Mutating a nanobody against a bAvd-like domain-containing protein

The target is a bAvd-like domain-containing protein from unclassified Elusimicrobiota: MLKDLVLFQKCYDLLKWLHGLLAKYPKSERFVLAQKTENAALELIEAVIVANAALEKTPALGRANLALEKLRVWVRLGFELRYASLRQYEHAARRLDELGRLLGGWQRRFAKSAAGKDSRSADGGTR

The starting binder is a nanobody, numbered sequentially along its chain: QVQLAESGGGLVQPGGSLRLSCSASGGTLEFIYNGWYRQAPGKQRELVASIWDIFGERTNYADSVKGRFTISRDNVEKRVYLEMNNLKPEDTAVYYCNAVSPDELYWGQGTQVTVSS

Computed backbone of the complex, before any changes:
Amino acid sequence: MLKDLVLFQKCYDLLKWLHGLLAKYPKSERFVLAQKTENAALELIEAVIVANAALEKTPALGRANLALEKLRVWVRLGFELRYASLRQYEHAARRLDELGRLLGGWQRRFAKSAAGKDSRSADGGTR
Amino acid sequence: QVQLAESGGGLVQPGGSLRLSCSASGGTLEFIYNGWYRQAPGKQRELVASIWDIFGERTNYADSVKGRFTISRDNVEKRVYLEMNNLKPEDTAVYYCNAVSPDELYWGQGTQVTVSS
């Protein structure tokens, strides 16, 4: 609950920063790299929203991880094509790494809780 | 505090239409994201449609509702709509709206949509 709120807020802050960066990409990239980067960012925060609301979080957290990896690739490509400076790329990479650590921590806490719940349910669930 | 309320749910026959409305009260907020989600009995809450306002306006739809459902919003009235056409029994669920502002995520309490003969 509290940790997923922090993750959400940091995803939103990154989206704000990305908005400024992607707006400076060449117009030829608007529906290509800029759009792919925007889509990955939206997929990430939507997956966090779904995970927040779900009792079984593993599928949504899996989608969040995939979206995060797509975002890493698109941001790196933007740097390699010289649409972002080294400083901009390093800033984005640092924030993506932080999101990855938060997401991984959430996954581990949920996996431990779900394993304990599944074990208890199996023991008590004889009907 | 901001509160979201859904309306427009109900019982409808297959092939029918409904228009869900979601209103915000208790403050003036600039929402950057609005979504409609649904949860059928025994299933997880799933995204139905979403609308973003941070990278220019864009919409997204679940494959199961494309061409049948339309999300829209009125930023002046702080309302979000889901127009649902050609409804099918598998659309039966509790529908939730949400809204995202810079600092908070808000959910409505849900409205029941039942598609049955």
């Amino acid at each position: 609950m509290l940790k997923d709120l922090v993750l959400f807020q940091k995803c939103y802050d990154l989206l704000k920063w990305l908005h400024g960066l992607l707006a400076k990409y060449p117009k030829s990239e608007r529906f290509v790299l800029a759009q792919k980067t925007e889509n990955a960012a939206l997929e990430l925060i939507e997956a966090v929203i779904v995970a927040n609301a779900a009792l079984e979080k593993t599928p949504a957290l899996g989608r969040a991880n995939l979206a995060l990896e797509k975002l890493r690739v698109w941001v790196r490509l933007g740097f390699e094509l010289r649409y972002a400076s080294l400083r901009q790329y390093e800033h984005a990479a640092r924030r993506l790494d932080e999101l990855g650590r938060l997401l991984g921590g959430w996954q581990r806490r949920f996996a431990k809780s779900a394993a304990g719940k599944d074990s208890r349910s199996a023991d008590g669930g004889t009907r | 505090q901001v509160q979201l309320a859904e309306s427009g749910g109900g019982l409808v026959q297959p092939g029918g239409s409904l228009r869900l409305s979601c209103s915000a009260s208790g403050g003036t907020l600039e929402f950057i994201y609005n979504g409609w989600y649904r949860q059928a009995p025994g299933k997880q809450r799933e995204l139905v449609a979403s609308i973003w306002d941070i990278f220019g306006e864009r919409t997204n739809y679940a494959d199961s509702v494309k061409g049948r459902f339309t999300i829209s919003r009125d930023n002046v009235e702080k309302r979000v709509y889901l127009e649902m056409n050609n409804l099918k029994p598998e659309d039966t669920a509790v529908y939730y709206c949400n809204a995202v502002s810079p600092d908070e995520l808000y959910w409505g309490q849900g409205t029941q949509v039942t598609v049955s003969s």

All structures here are computed rather than measured, and every effect on binding is a prediction drawn from them.

The first mutant changes W to L at position 52 in CDR2 and D to T at position 103 in CDR3. The binder bearing these mutations is predicted to stick to the target far better than the starting design. Binder W52 lies against target L42 and I45, and L52 keeps both while also reaching E46. Position 103 only grazes the target before and after. The pose shifts, bringing binder I32 onto target F8 and binder I54 onto target I45, while binder Y33 loses its hydrogen bond to target E46. The smaller leucine may let the loop settle against the helix, though the two mutations are not tested separately. Both carry forward into the running best.

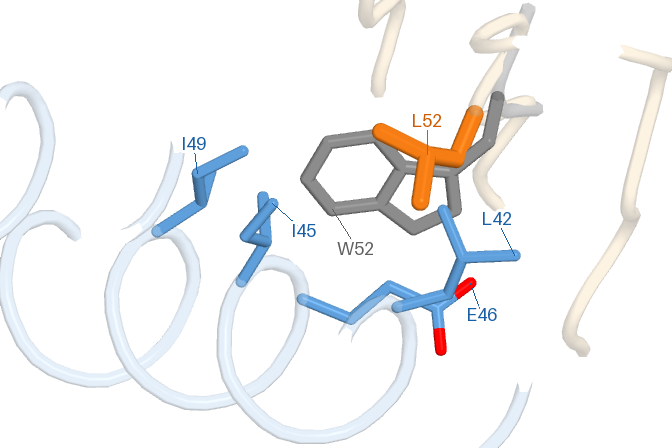
W to L at position 52 near target L42, I45, E46 and I49, with the old binder laid onto the new pose, the old side chain gray, the new one orange and target residues blue. Dashes in these pictures mark polar contacts in a single prediction; the text goes by what most predictions agree on, which may be fewer bonds.

If the binder is given I to K at position 54 and R to T at position 58, both in CDR2, it is expected to bind far worse. Binder I54 sits among target Y12, L15, L42 and I45, and binder R58 forms a salt bridge with target E46. The mutant takes a different pose, with K54 near the like charge of target R30 and T58 only brushing target N39. Putting a charge at a hydrophobic site and removing a salt bridge could each be costly.

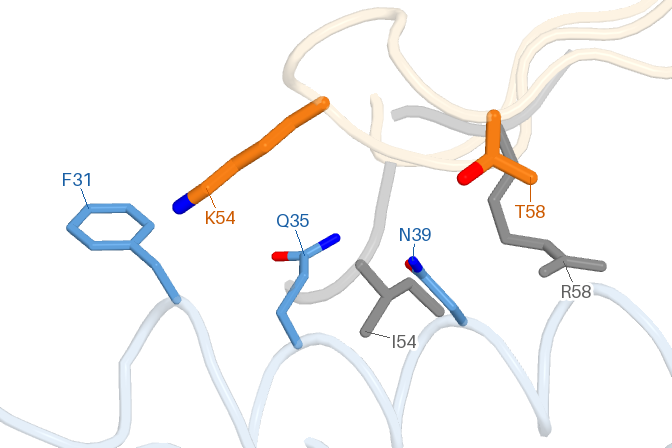
I to K at position 54 and R to T at position 58, with target F31, Q35 and N39 and the old binder laid onto the new pose.

For Y to I at position 33 in CDR1 with F to N at position 55 in CDR2, the predicted call is far worse. In the running best, Y33 rests on target I49, and F55 on target L15 and H19. The mutant lacks both rings and cannot be placed reliably on the target, so there are no new contacts to interpret.

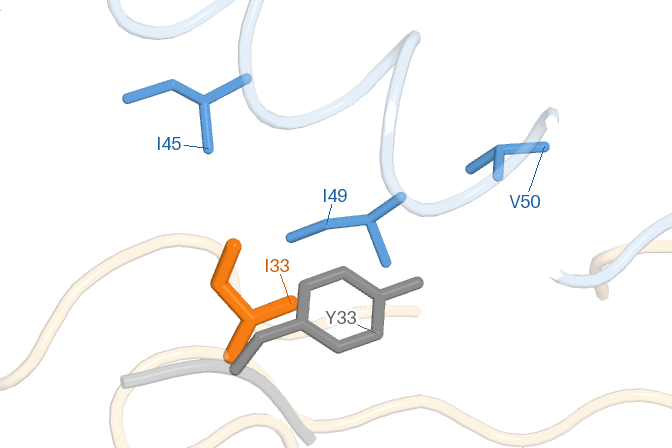
Y to I at position 33, laid onto the earlier design's pose, with target I45, I49 and V50.

Here is the call for L to M at position 52 with P to V at position 102 in CDR3: predicted binding is down. Binder M52 keeps target L42 but loses I45 and E46, while V102 meets target Y12 as the proline does. Branched leucine may fit this surface better than flexible methionine. A new hydrogen bond from binder S50 to target E46 apparently does not compensate.

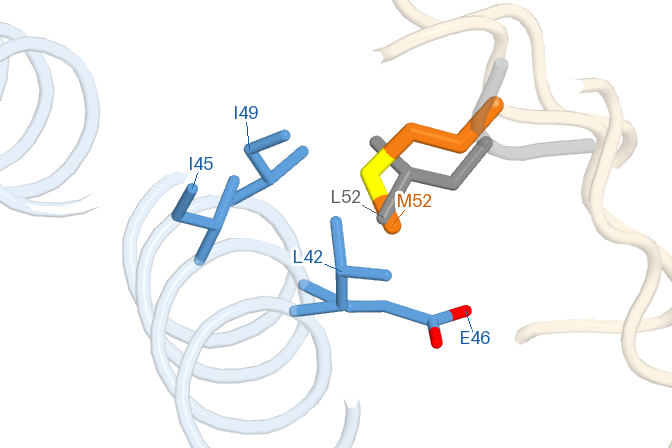
L to M at position 52, with target L42, I45, E46 and I49.

One would expect the mutant with F to S at position 55 and V to Y at position 100 in CDR3 to bind about as tightly as the running best. Binder S55 trades packing against target L15 and H19 for a hydrogen bond to E38. Binder Y100 keeps target F8, adds I49 and hydrogen-bonds to target N52. Gains and losses may cancel, and neither mutation is kept.

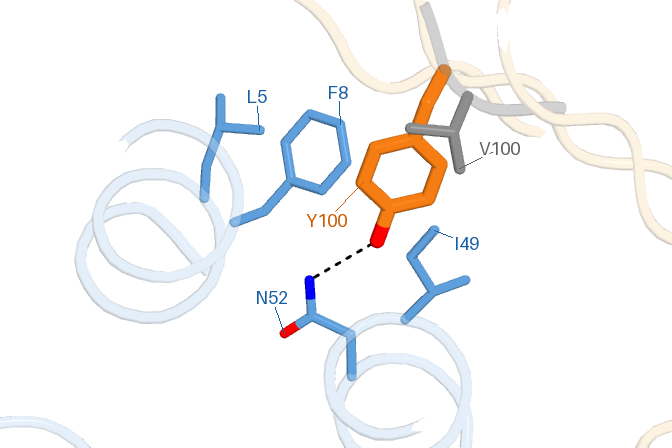
V to Y at position 100, with target L5, F8, I49 and N52.

With L to V at position 29 in CDR1 and T to E at position 103, the modelled complex seems about as tightly bound. Position 29 has no consistent contact in either form, and position 103 only skims target L5 and Q9. Such peripheral side chains probably contribute little, and the running best stands.

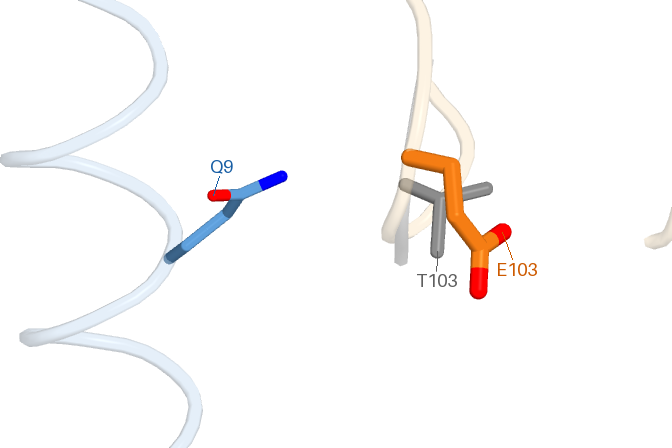
T to E at position 103, with target Q9.

The binder bearing L to H at position 52 and I to L at position 54 is predicted to stick far worse than the running best. Of their former target partners, H52 retains only L42, and L54 only Y12. The pose shifts, and binder I32 leaves target F8. A polar ring and altered branching together seem to spoil the loop's hydrophobic fit.

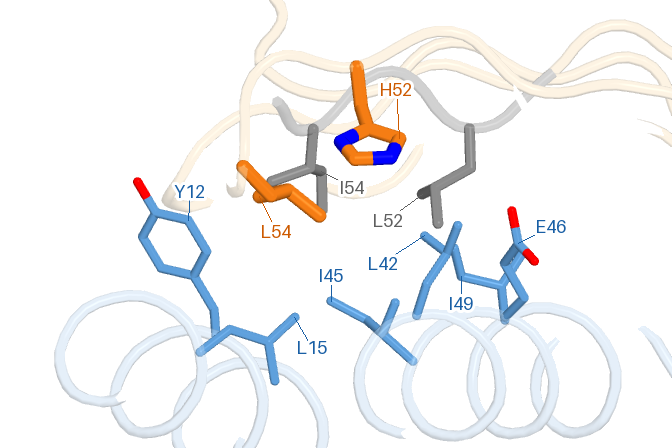
L to H at position 52 and I to L at position 54, with target Y12, L15, L42, I45, E46 and I49.

Given F to W at position 55 and P to R at position 102, the binder is expected to bind worse. Binder W55 keeps target L15 and H19 and adds E38. Binder R102 still meets target Y12, but brings its positive charge close to target K16. Elsewhere, binder L52 and R58 lose their packing and salt bridge, respectively, with target E46. These losses and the likely repulsion may both contribute.

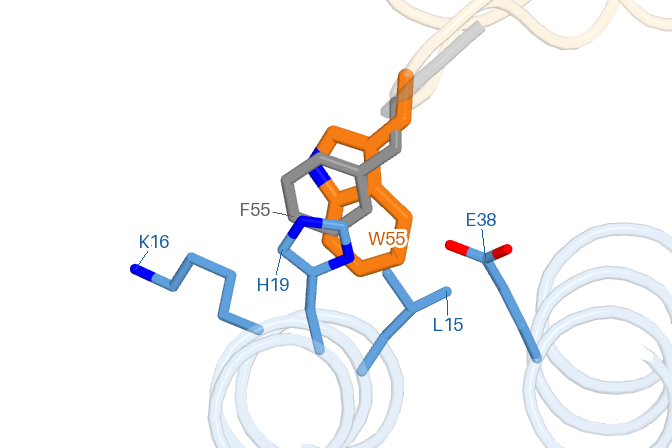
F to W at position 55, with target L15, K16, H19 and E38.

For Y to I at position 33 with I to F at position 54, the computed call is far worse. The mutations alter the residue lying on target I49 and the one nestled among target Y12, L15, L42 and I45. No dependable pose emerges, so contacts cannot tell us which matters more.

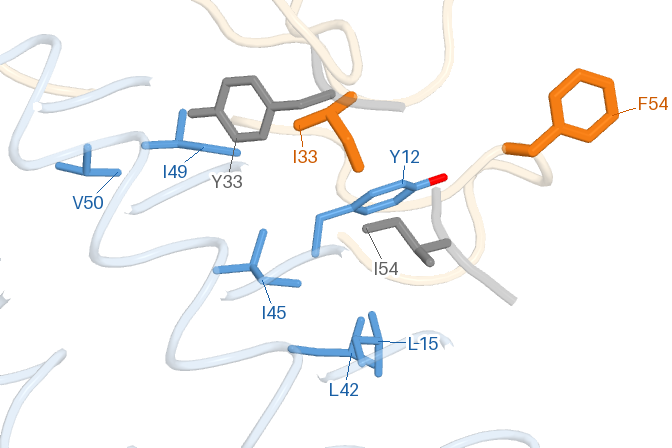
Y to I at position 33 and I to F at position 54, laid onto the earlier design's pose, with target Y12, L15, L42, I45, I49 and V50.

Here is the call for I to F at position 32 in CDR1 with F to V at position 55: modelled binding is down. Binder F32 meets target F8 and Y12, as isoleucine does. Binder V55 keeps target H19 and exchanges L15 for E38 and L42. The earlier serine mutant also gives up L15, with no net penalty, so these contacts do not clearly explain the drop.

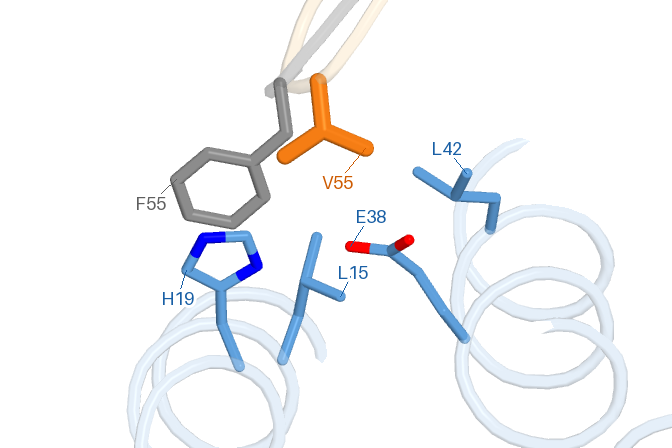
F to V at position 55, with target L15, H19, E38 and L42.

One would expect the mutant with I to F at position 54 and P to F at position 102 to bind far more weakly than the running best. Binder F54 loses target I45, and F102 only grazes target F8 and Y12, whereas proline sits against Y12. Binder framework residue Q44 also lets go of target L55 and E56. The rings may be too bulky to seat well.

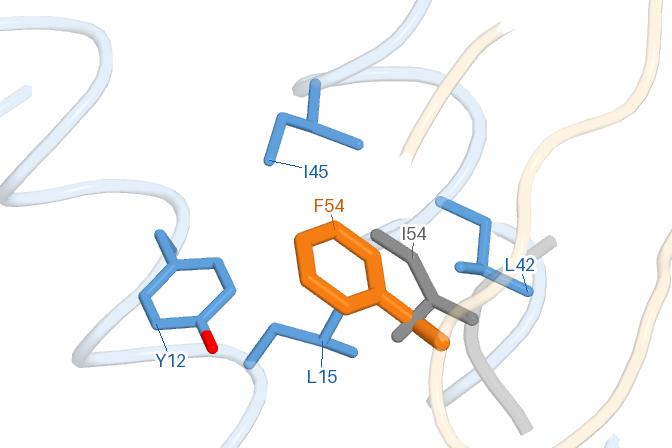
I to F at position 54, with target Y12, L15, L42 and I45.

With Y to E at position 33 and I to V at position 54, the predicted complex seems far more loosely bound. Its pose is uncertain, so any reason is tentative. Glutamate would be a poor partner for hydrophobic target I49, and valine would fill less of the space that binder I54 occupies.

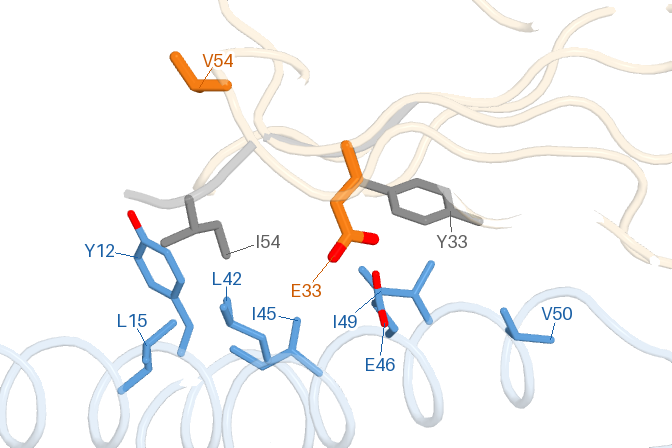
Y to E at position 33 and I to V at position 54, laid onto the earlier design's pose, with target Y12, L15, L42, I45, E46 and I49.

The binder bearing L to S at position 52 and F to L at position 55 is predicted to stick far worse than the running best. Binder L55 preserves the contacts with target L15 and H19 and adds E38, but S52 makes no lasting contact. Serine is probably too small and polar to cover target L42 and I45.

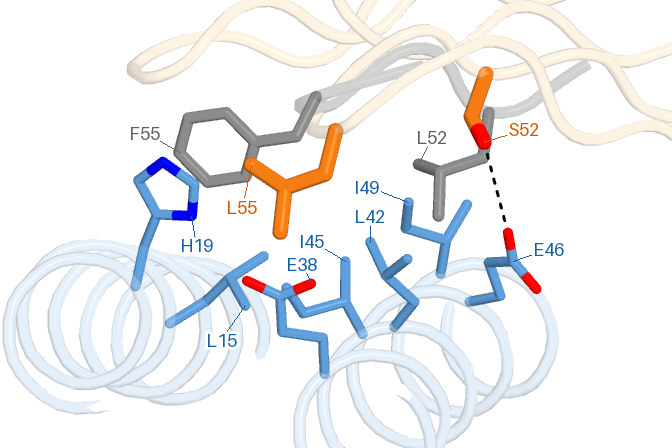
L to S at position 52 and F to L at position 55, with target L15, H19, E38, L42, I45 and E46.

If the binder is given I to L at position 32 and L to F at position 105 in CDR3, it is expected to bind better. Binder L105 only brushes target L5 and N52, whereas F105 presses against both, along with D4 and F8. Binder L32 keeps target Y12 but gives up F8. The larger ring plausibly fills an underused space, though L32 may also contribute. Both mutations join the running best.

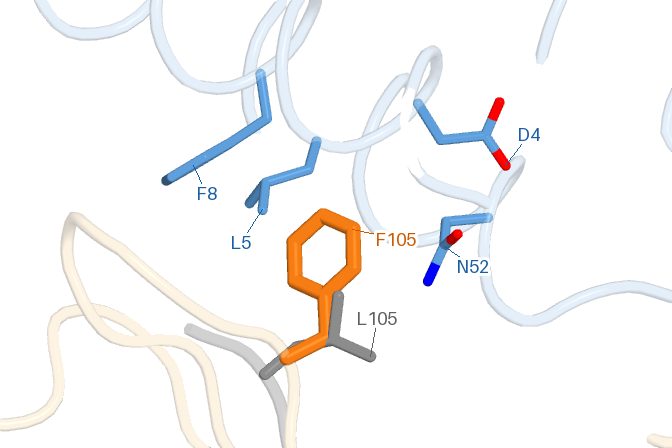
L to F at position 105, with target D4, L5, F8 and N52.

For Y to L at position 33 with R to N at position 58, the predicted call is far worse. The binder adopts another pose, where L33 meets target L42 instead of I49 and N58 only grazes target N39. Short, neutral asparagine cannot replace the salt bridge to target E46, which may help hold the binder in place.

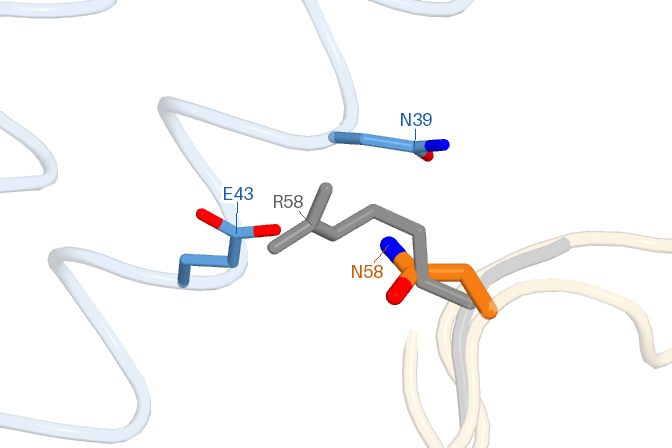
R to N at position 58, with target N39 and E43 and the old binder laid onto the new pose.

The best design overall carries L32, L52, T103 and F105, and is predicted to bind far better than the start, with a confidently modelled interface: QVQLAESGGGLVQPGGSLRLSCSASGGTLEFLYNGWYRQAPGKQRELVASILDIFGERTNYADSVKGRFTISRDNVEKRVYLEMNNLKPEDTAVYYCNAVSPTEFYWGQGTQVTVSS

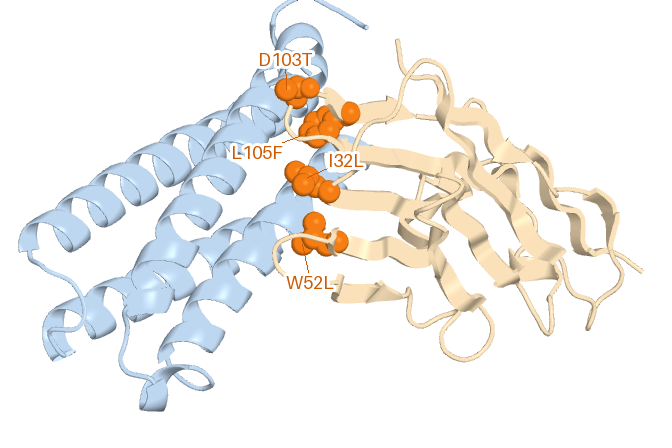
The whole final complex, with the target pale blue, the binder pale orange and side chains that differ from the start as orange spheres.

The predictions favor a binder that covers this target's helices with closely fitted hydrophobic side chains, although paired mutations leave each position's share an inference. In CDR2, they favor leucine at 52 against target L42 and E46, isoleucine at 54 among target Y12, L15 and I45, and arginine at 58 paired with target E46. In the other loops, they favor tyrosine at 33 on target I49, an aliphatic residue at 32 and proline at 102 on target Y12, and phenylalanine at 105 against target L5, F8 and N52. Phenylalanine at 55 suits target L15 and H19, though serine is tolerated alongside binder Y100, and positions 29 and 103 appear permissive.

The predictions disfavor replacing binder Y33, I54 or R58, even with a close relative in the case of I54. They also argue against a bulky or polar residue at binder position 52 and a positive charge near target K16.